# Side-chain choices in a minibinder against SecD

The target is preprotein translocase subunit SecD from Verrucomicrobiota.

Target sequence: MLKIGSYILLAASLALAGCQTSSMKVSDYLRARFILESSSQSDMSALVTLPISLVQIPVEGDAVLSEFDYYSIDIAEVALGKCLAFTLKPAAAREFYQISVANQGKRLVLVLNGEAVAARRIDEPIADGRVFIFLEADDERLAEVANQLQKTNFDIQKKLSR

Starting binder: MEDVEIEFGNKNITRFMKKYFGKPGKILILLEKVDENKYGLYVADKDNPEEYEYAELSKEEAKKQLRILESAYGTKEDTEKAIKVLEE

Backbone model:
């Protein structure tokens, strides 16, 4: 009985290790969410602080984009340097366009696993399904974040695409 | 944390930005090329532009400051003008 119990535990451990080594664990996800700046007034808005500028932004409780909404996440180089580029899935892009029309003048805050790390203003409707945002971090940290976001996105898409 | 934040951003501009939490569109931004890799960045209260903050920055430092100003306070017009100065 002890020998049979040992073989079962060993076999179960090997099976779990095999599955775990071939796929990303959800506890390792870096979840990117976008939340809107609160319009103010008597709501239950939270106050977030950006890590370098120390700008404080009152934000809504619910995200307008979540980790399930992205087709891809890439590093883009624009005139002011390197930023993140989120390409939205078609359904998310259509919904976010409407949100961007309704919320011009407000800031979008990027939150990674509950930590605010970037913000941008909605200056005009976002119709192309792409959200560009400068991370408040150096280029080394940006590369680390982008890589982890891409791994998370790939694993989520794999699990959802059945 | 405090020391890293001061070294990353210009101290005068960082202090100015902290005063304007939640007030997008209240800030004027002007960038001028002073020399080959030297730019003058002016940041002012829109209602009192004669009391500006000023920093002289390299091209890369100016880009970093503008990224922060765009993300927190940006006006599209001011940012586009500043980008043209960086691109000359």
């Amino acid at each position: 009985m002890l020998k049979i119990g040992s073989y079962i535990l060993l076999a179960a451990s090997l099976a779990l290790a095999g599955c775990q080594t071939s796929s990303m664990k959800v506890s390792d996800y870096l979840r990117a969410r976008f939340i809107l700046e609160s319009s103010s007034q008597s709501d239950m808005s939270a106050l977030v602080t950006l890590p370098i500028s120390l700008v404080q932004i009152p934000v809504e409780g619910d995200a307008v984009l979540s980790e399930f909404d992205y087709y891809s996440i890439d590093i883009a180089e624009v005139a002011l340097g390197k930023c993140l580029a989120f390409t939205l899935k078609p359904a998310a892009a259509r919904e976010f366009y409407q949100i961007s029309v309704a919320n011009q003048g407000k800031r979008l805050v990027l939150v990674l696993n509950g930590e605010a790390v970037a913000a941008r203003r909605i200056d005009e409707p976002i119709a192309d399904g792409r959200v560009f945002i400068f991370l408040e971090a150096d280029d080394e940290r940006l590369a680390e974040v982008a890589n982890q976001l891409q791994k998370t996105n790939f694993d989520i898409q794999k699990k959802l695409s059945r | 944390m405090e020391d890293v934040e001061i070294e990353f951003g210009n101290k005068n501009i960082t202090r100015f930005m902290k005063k304007y939490f939640g007030k997008p569109g209240k800030i004027l931004i002007l960038l001028e090329k002073v020399d080959e890799n030297k730019y003058g960045l002016y940041v002012a209260d829109k209602d009192n532009p004669e009391e500006y903050e000023y920093a002289e920055l390299s091209k890369e430092e100016a880009k970093k400051q503008l990224r922060i100003l765009e993300s927190a306070y940006g006006t599209k017009e001011d940012t586009e003008k500043a980008i043209k100065v960086l691109e000359e």

Nothing here was measured: the structures were predicted, and each effect came from comparing the computed interfaces.

## The binder's second helix and an N-terminal loop

Trial 1 combined Glu5Ile and Leu66Ala in the binder, and the pair was predicted to be harmful. Position 5 lay in a loop and position 66 in helix 2. Neither the starting binder nor this variant could be placed reliably on the target, so contacts offered no explanation, and neither change could be blamed alone. The starting binder remained the working design.

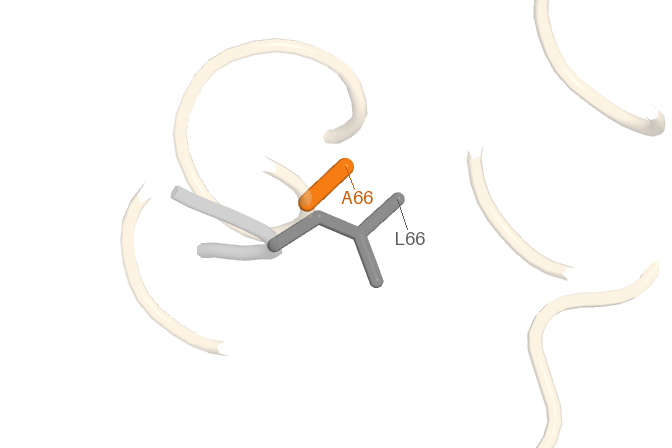
Leu66Ala is shown with the old binder laid onto the new pose, the old side chain gray and the new one orange; target residues, blue in close-ups, are too distant to appear here. These views use one predicted model apiece and draw its polar contacts as dashes; only those that persist from model to model count as bonds in the text.

Trial 2, Ala72Leu in helix 2, was predicted to improve binding. The binder now had a defined position, with Leu72 resting against Leu50 and Val55 on the target's strands. Leucine reaches farther than alanine and probably covered a hydrophobic patch that a methyl group could not. This variant became the working design.

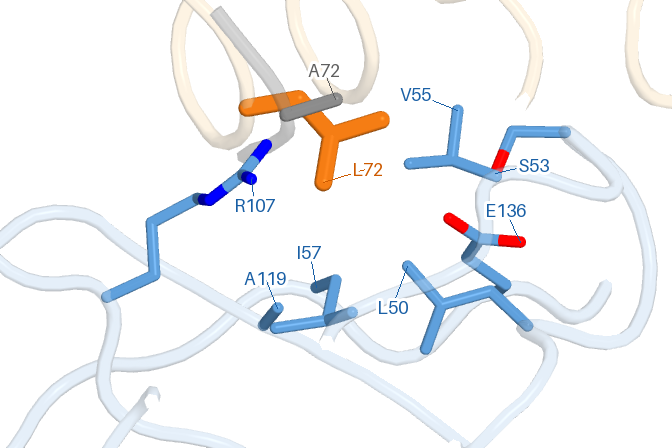
Ala72Leu is shown among target residues including Leu50, Val55, Arg107 and Ala119.

## The binder's loops

In trial 3, Lys26Asp made no appreciable difference to predicted binding. Neither side chain at this loop position held a lasting contact with the target. Elsewhere, binder Met17 and Lys18 met target Val55 and Leu54, respectively, while binder Glu70 came near the similarly charged target Asp123. The change was not kept.

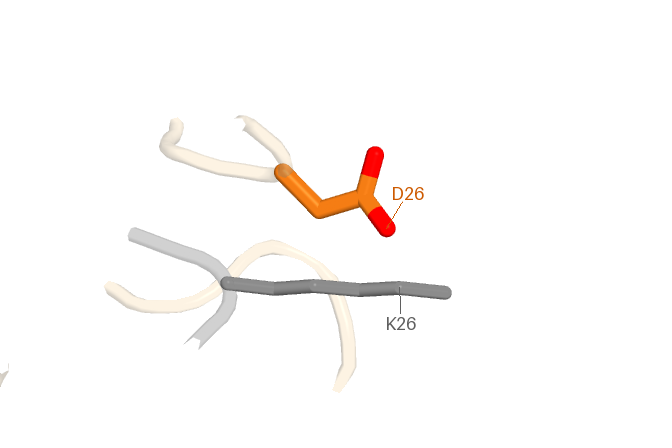
Lys26Asp is shown with no target residue near enough to draw.

Trial 4 paired Gly9Leu with Lys26Asp and gave a predicted gain. Neither loop position had engaged the target in the working design. Now Leu9 lay against the target's loop residues Ile52 and Ser53, and Asp26 formed a salt bridge with target Arg121. Binder Ile68 also gained contact with target Glu136, binder Glu70 again approached target Asp123, and binder Leu72 lost touch with target Leu50.

Since Lys26Asp alone had been neutral, the new nonpolar surface at position 9 probably mattered. Gly9Leu was never tried alone, however, and the two may have cooperated. Both were carried forward.

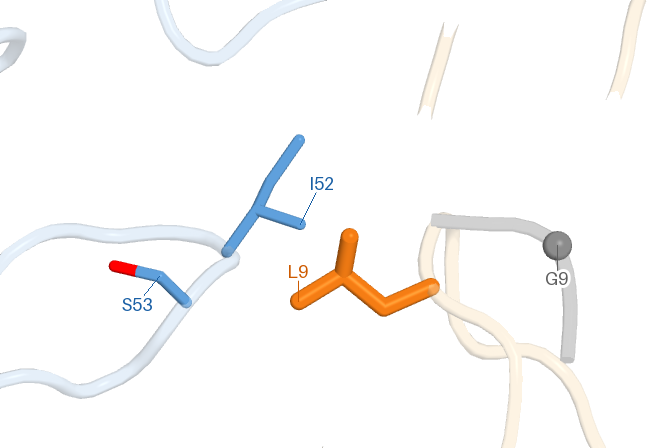
Gly9Leu is shown beside target Ile52 and Ser53.

With Leu9Phe, in trial 5, the design was predicted to bind more weakly. Phenylalanine met the same target residues as leucine, Ile52 and Ser53, so no lost partner explained the result. A flat, rigid ring may have fitted this loop less well than a branched aliphatic chain. Leu9 stayed.

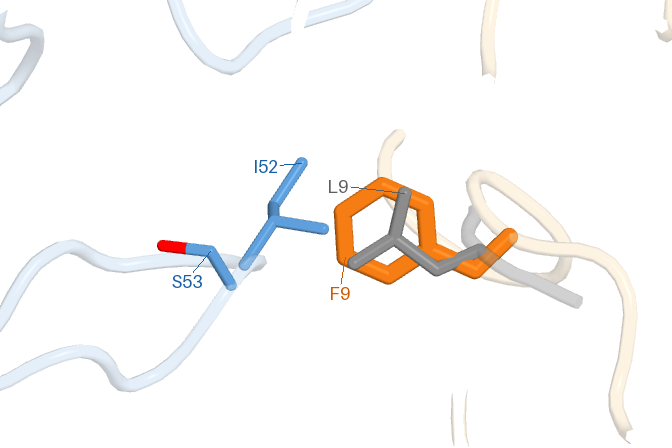
Leu9Phe is shown with target Ile52 and Ser53.

## Around target Leu80 and the binder's C-terminus

Trial 6 introduced Ile83Trp in helix 3, a large predicted loss. Ile83 had nestled against Ala79 and Leu80 in a target loop, whereas the tryptophan variant had no dependable placement at all. The indole ring was probably too bulky for the space, and the working design kept isoleucine.

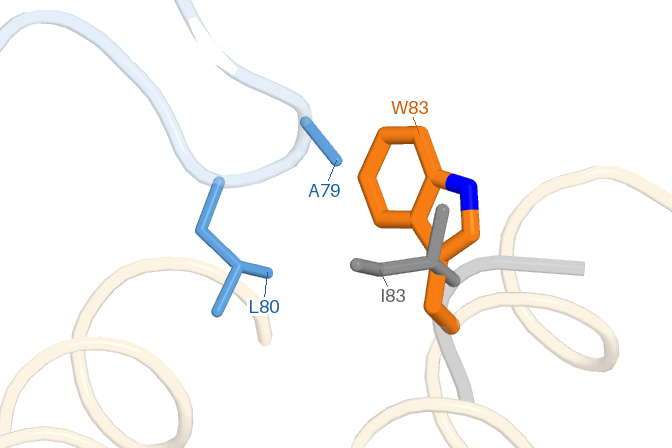
Ile83Trp is shown next to target Ala79 and Leu80.

Glu88Ser, in trial 7, was predicted to be harmless. The binder's terminal residue had no persistent target partner in either form, which probably explained why removing its charge mattered so little. The change was set aside.

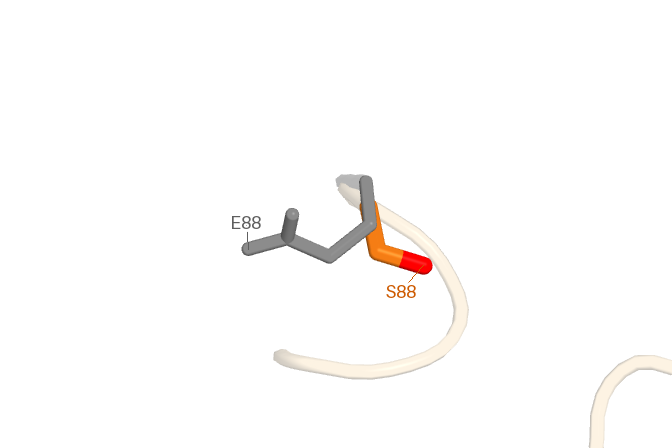
Glu88Ser is shown with no target residue within drawing range.

Trial 8 made the change Glu70Leu in helix 2, and the variant was predicted to bind more tightly. Glu70 had held a negative charge close to target Asp123. Leu70 only grazed target Leu80, while binder Lys76 gained a backbone hydrogen bond to Asp123. With so little new packing, relief of charge repulsion was the likelier cause: a substitution can help through what it removes. Leu70 joined the working design.

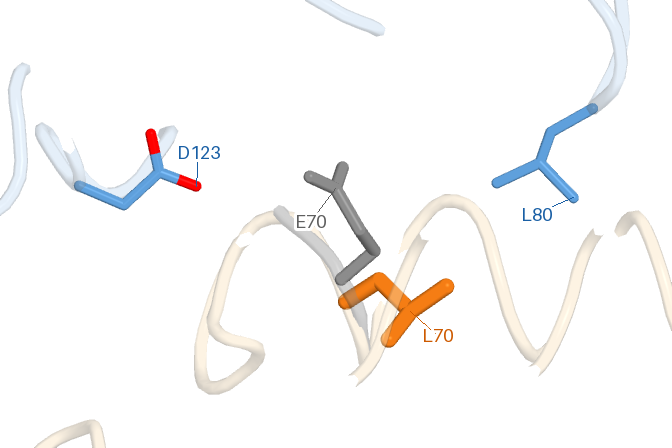
Glu70Leu is shown with target Leu80 and Asp123.

In trial 9, Glu87Met left predicted binding essentially unchanged. Glu87, in helix 3, had only brushed target Ala79, and methionine found no stable contact. A hydrophobic side chain has little to offer without a surface to bury against. The change was not adopted.

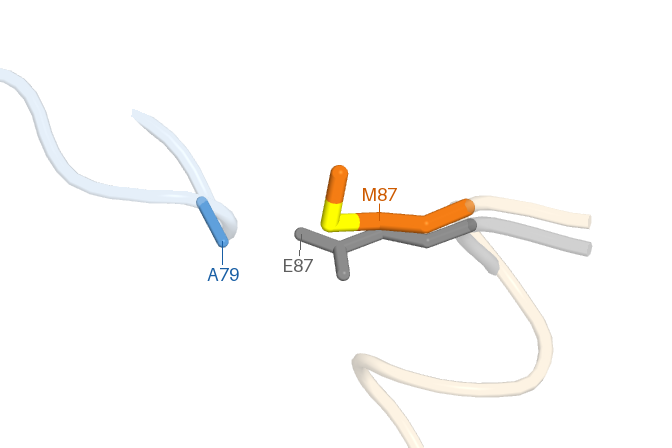
Glu87Met is shown with target Ala79.

## The loop facing target Arg121

Trial 10, Gly25Trp, was predicted to be neutral. The glycine in this binder loop had made marginal contact with target Arg121. Tryptophan lay against both Gly105 and Arg121 of the target, and binder Gly74 gained a backbone hydrogen bond to Arg121. The contacts did not explain the lack of benefit, though losing glycine's backbone freedom may have offset them. Gly25 was retained.

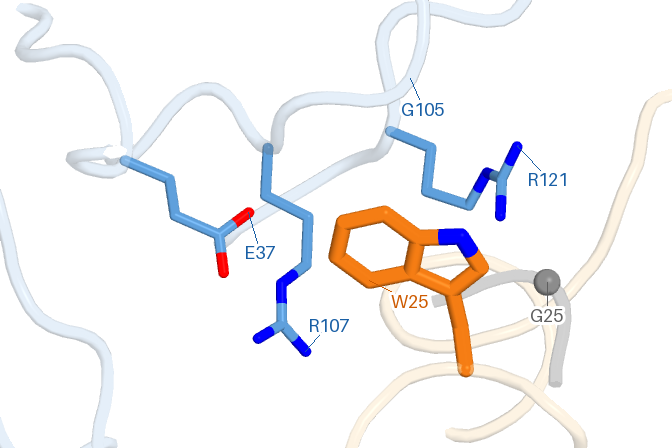
Gly25Trp is shown among target Glu37, Gly105, Arg107 and Arg121.

## Along the second and third helices

Ile83Leu, in trial 11, was predicted to be harmless. Leucine preserved the packing against target Ala79 and Leu80. Read alongside the tryptophan result, this suggested that the site accepted a medium-sized aliphatic side chain and was more sensitive to volume than to branching. The working design still carried Ile83.

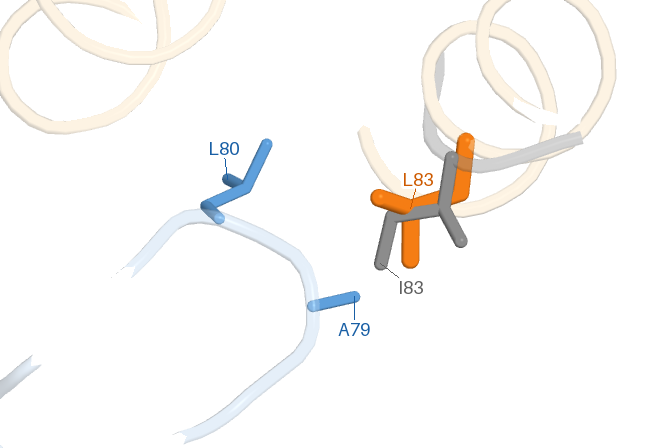
Ile83Leu is shown beside target Ala79 and Leu80.

Trial 12, Ile68Lys in helix 2, was predicted to impair binding severely. Ile68 had sat against target Ile52 and Glu136, and with lysine there, no reliable arrangement of the complex emerged. A nearby glutamate might seem to invite a positive charge, but glutamate also has a hydrocarbon stem available for packing. Lysine probably put a charge where nonpolar contact was needed, and it was rejected.

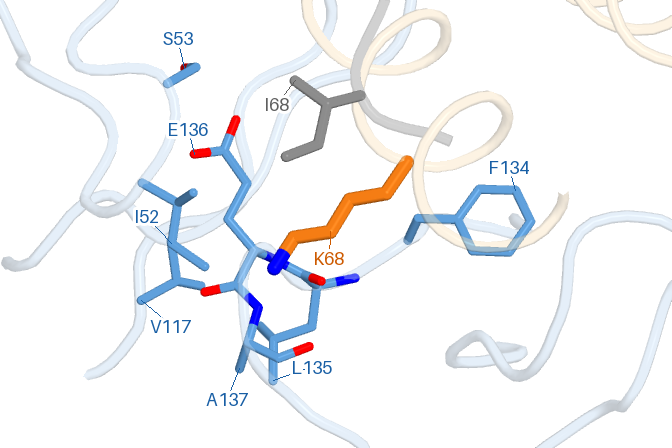
Ile68Lys is shown with the variant laid onto the earlier design's pose, near target residues including Ile52, Phe134 and Glu136.

A large predicted loss followed Ser71Tyr in trial 13. Ser71, in helix 2, had shared a backbone-to-backbone hydrogen bond with target Arg121. Tyrosine kept that bond and added packing against target Arg120 and Phe134. Binder Leu72 and Tyr73 also gained contacts with target Ala119 and Val55, respectively, but binder Lys76 lost its hydrogen bond to target Asp123.

Accommodating the ring may have shifted the binder into a poorer overall fit, although the contacts alone did not account for so large an effect. Ser71 stayed.

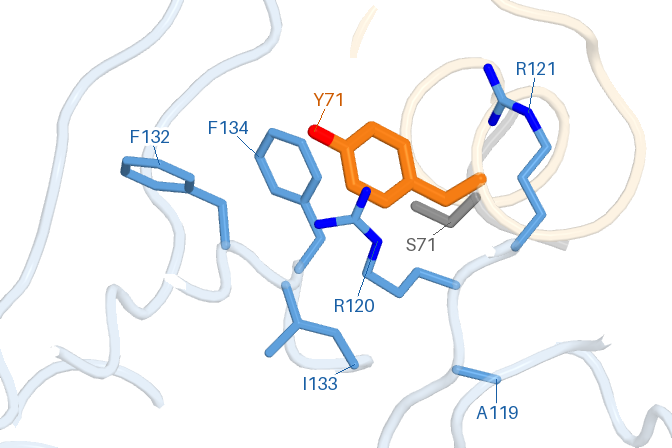
Ser71Tyr is shown among target residues including Arg120, Arg121 and Phe134.

Trial 14, Glu80Lys in the binder's third helix, had no clear predicted effect. Neither residue engaged the target consistently, so even a charge reversal appeared to be tolerated there. It was not carried forward.

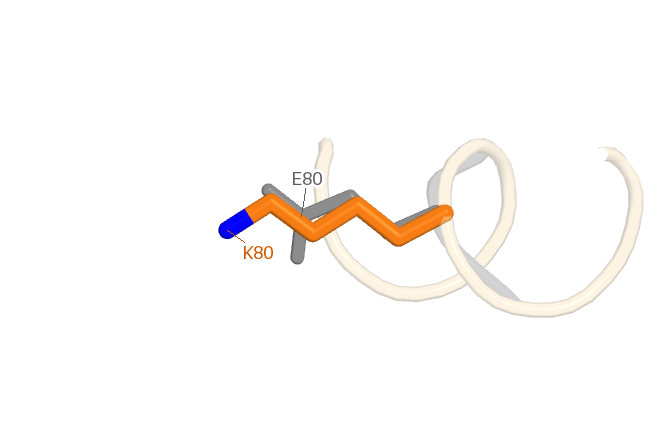
Binder Glu80Lys is shown with no target residue close enough to include.

Trial 15 combined Ile68Tyr and Leu72Glu, which together were predicted to be very harmful. In the working design, Ile68 contacted target Ile52 and Glu136, while Leu72 covered target Leu50 and Val55 and made a backbone hydrogen bond to target Arg107. The variant could not be positioned with any certainty. A carboxylate on a hydrophobic patch is costly, and tyrosine may have crowded its neighbors, but neither change was tried alone. Both were dropped.

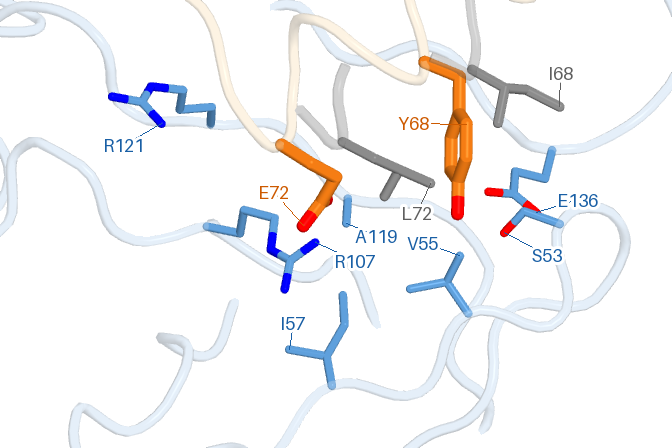
Leu72Glu and Ile68Tyr are shown with the variant laid onto the earlier design's pose, near target residues including Val55, Arg107 and Glu136.

In trial 16, Tyr73Leu with Lys76Ala was predicted to weaken binding. Tyr73, in helix 2, had lightly touched target Val55, Arg107 and Arg121, and leucine kept only the glancing contact with Arg107. Lys76, in helix 3, had made a backbone hydrogen bond to target Asp123 and a salt bridge with target Glu124, whereas alanine merely skimmed Asp123. Binder Leu72 gained contact with target Ala119. Losing the positive charge beside an acidic loop was a plausible cause, but it could not be separated from losing the tyrosine. Neither change was kept.

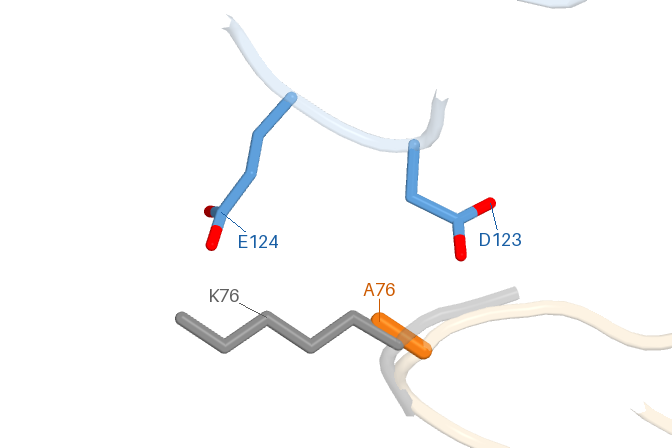
Lys76Ala is shown with target Asp123 and Glu124.

## The interface as a whole

The best design was the one from trial 8. It carried Gly9Leu, Lys26Asp, Glu70Leu and Ala72Leu, had a confidently modelled interface, and was predicted to bind far more tightly than the starting binder.

Final binder: MEDVEIEFLNKNITRFMKKYFGKPGDILILLEKVDENKYGLYVADKDNPEEYEYAELSKEEAKKQLRILLSLYGTKEDTEKAIKVLEE

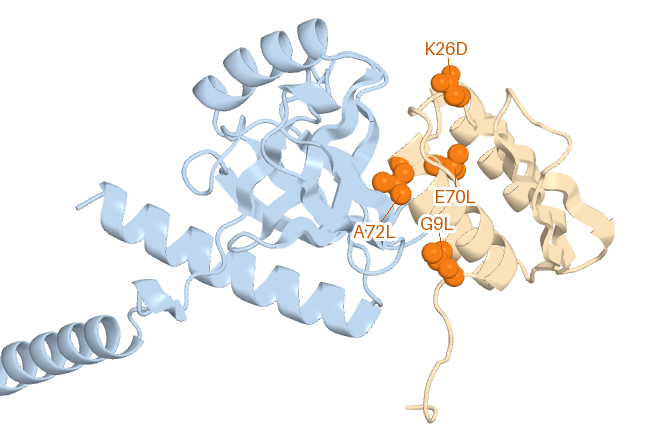
The whole final complex is shown with the target pale blue, the binder pale orange and the side chains that differ from the start as orange spheres.

The predictions favored medium-sized aliphatic side chains at the binder's main packing sites: Leu9 on target Ile52 and Ser53, Ile68 on target Ile52 and Glu136, Leu72 on target Leu50 and Val55, and isoleucine or leucine at position 83 on target Ala79 and Leu80. Around them, binder Phe8 met target Ile52, and binder Pro24 met target Arg107. Binder Lys63, Leu66 and Arg67 gathered around target Leu80, with Arg67 also bonding to its backbone and reaching target Phe134. None of these supporting residues was varied alone.

Near target Arg121, Asp123 and Glu124, the favored binder had a small residue at position 71 pairing backbone to backbone, an uncharged residue at 70 and, less certainly, a lysine at 76. Changes at binder positions 25, 80, 87 and 88, or at 26 alone, made little difference. The predictions argued against bulky aromatic rings at binder positions 9, 71 and 83, a negative charge beside target Asp123, and charged side chains at binder position 68 and probably 72.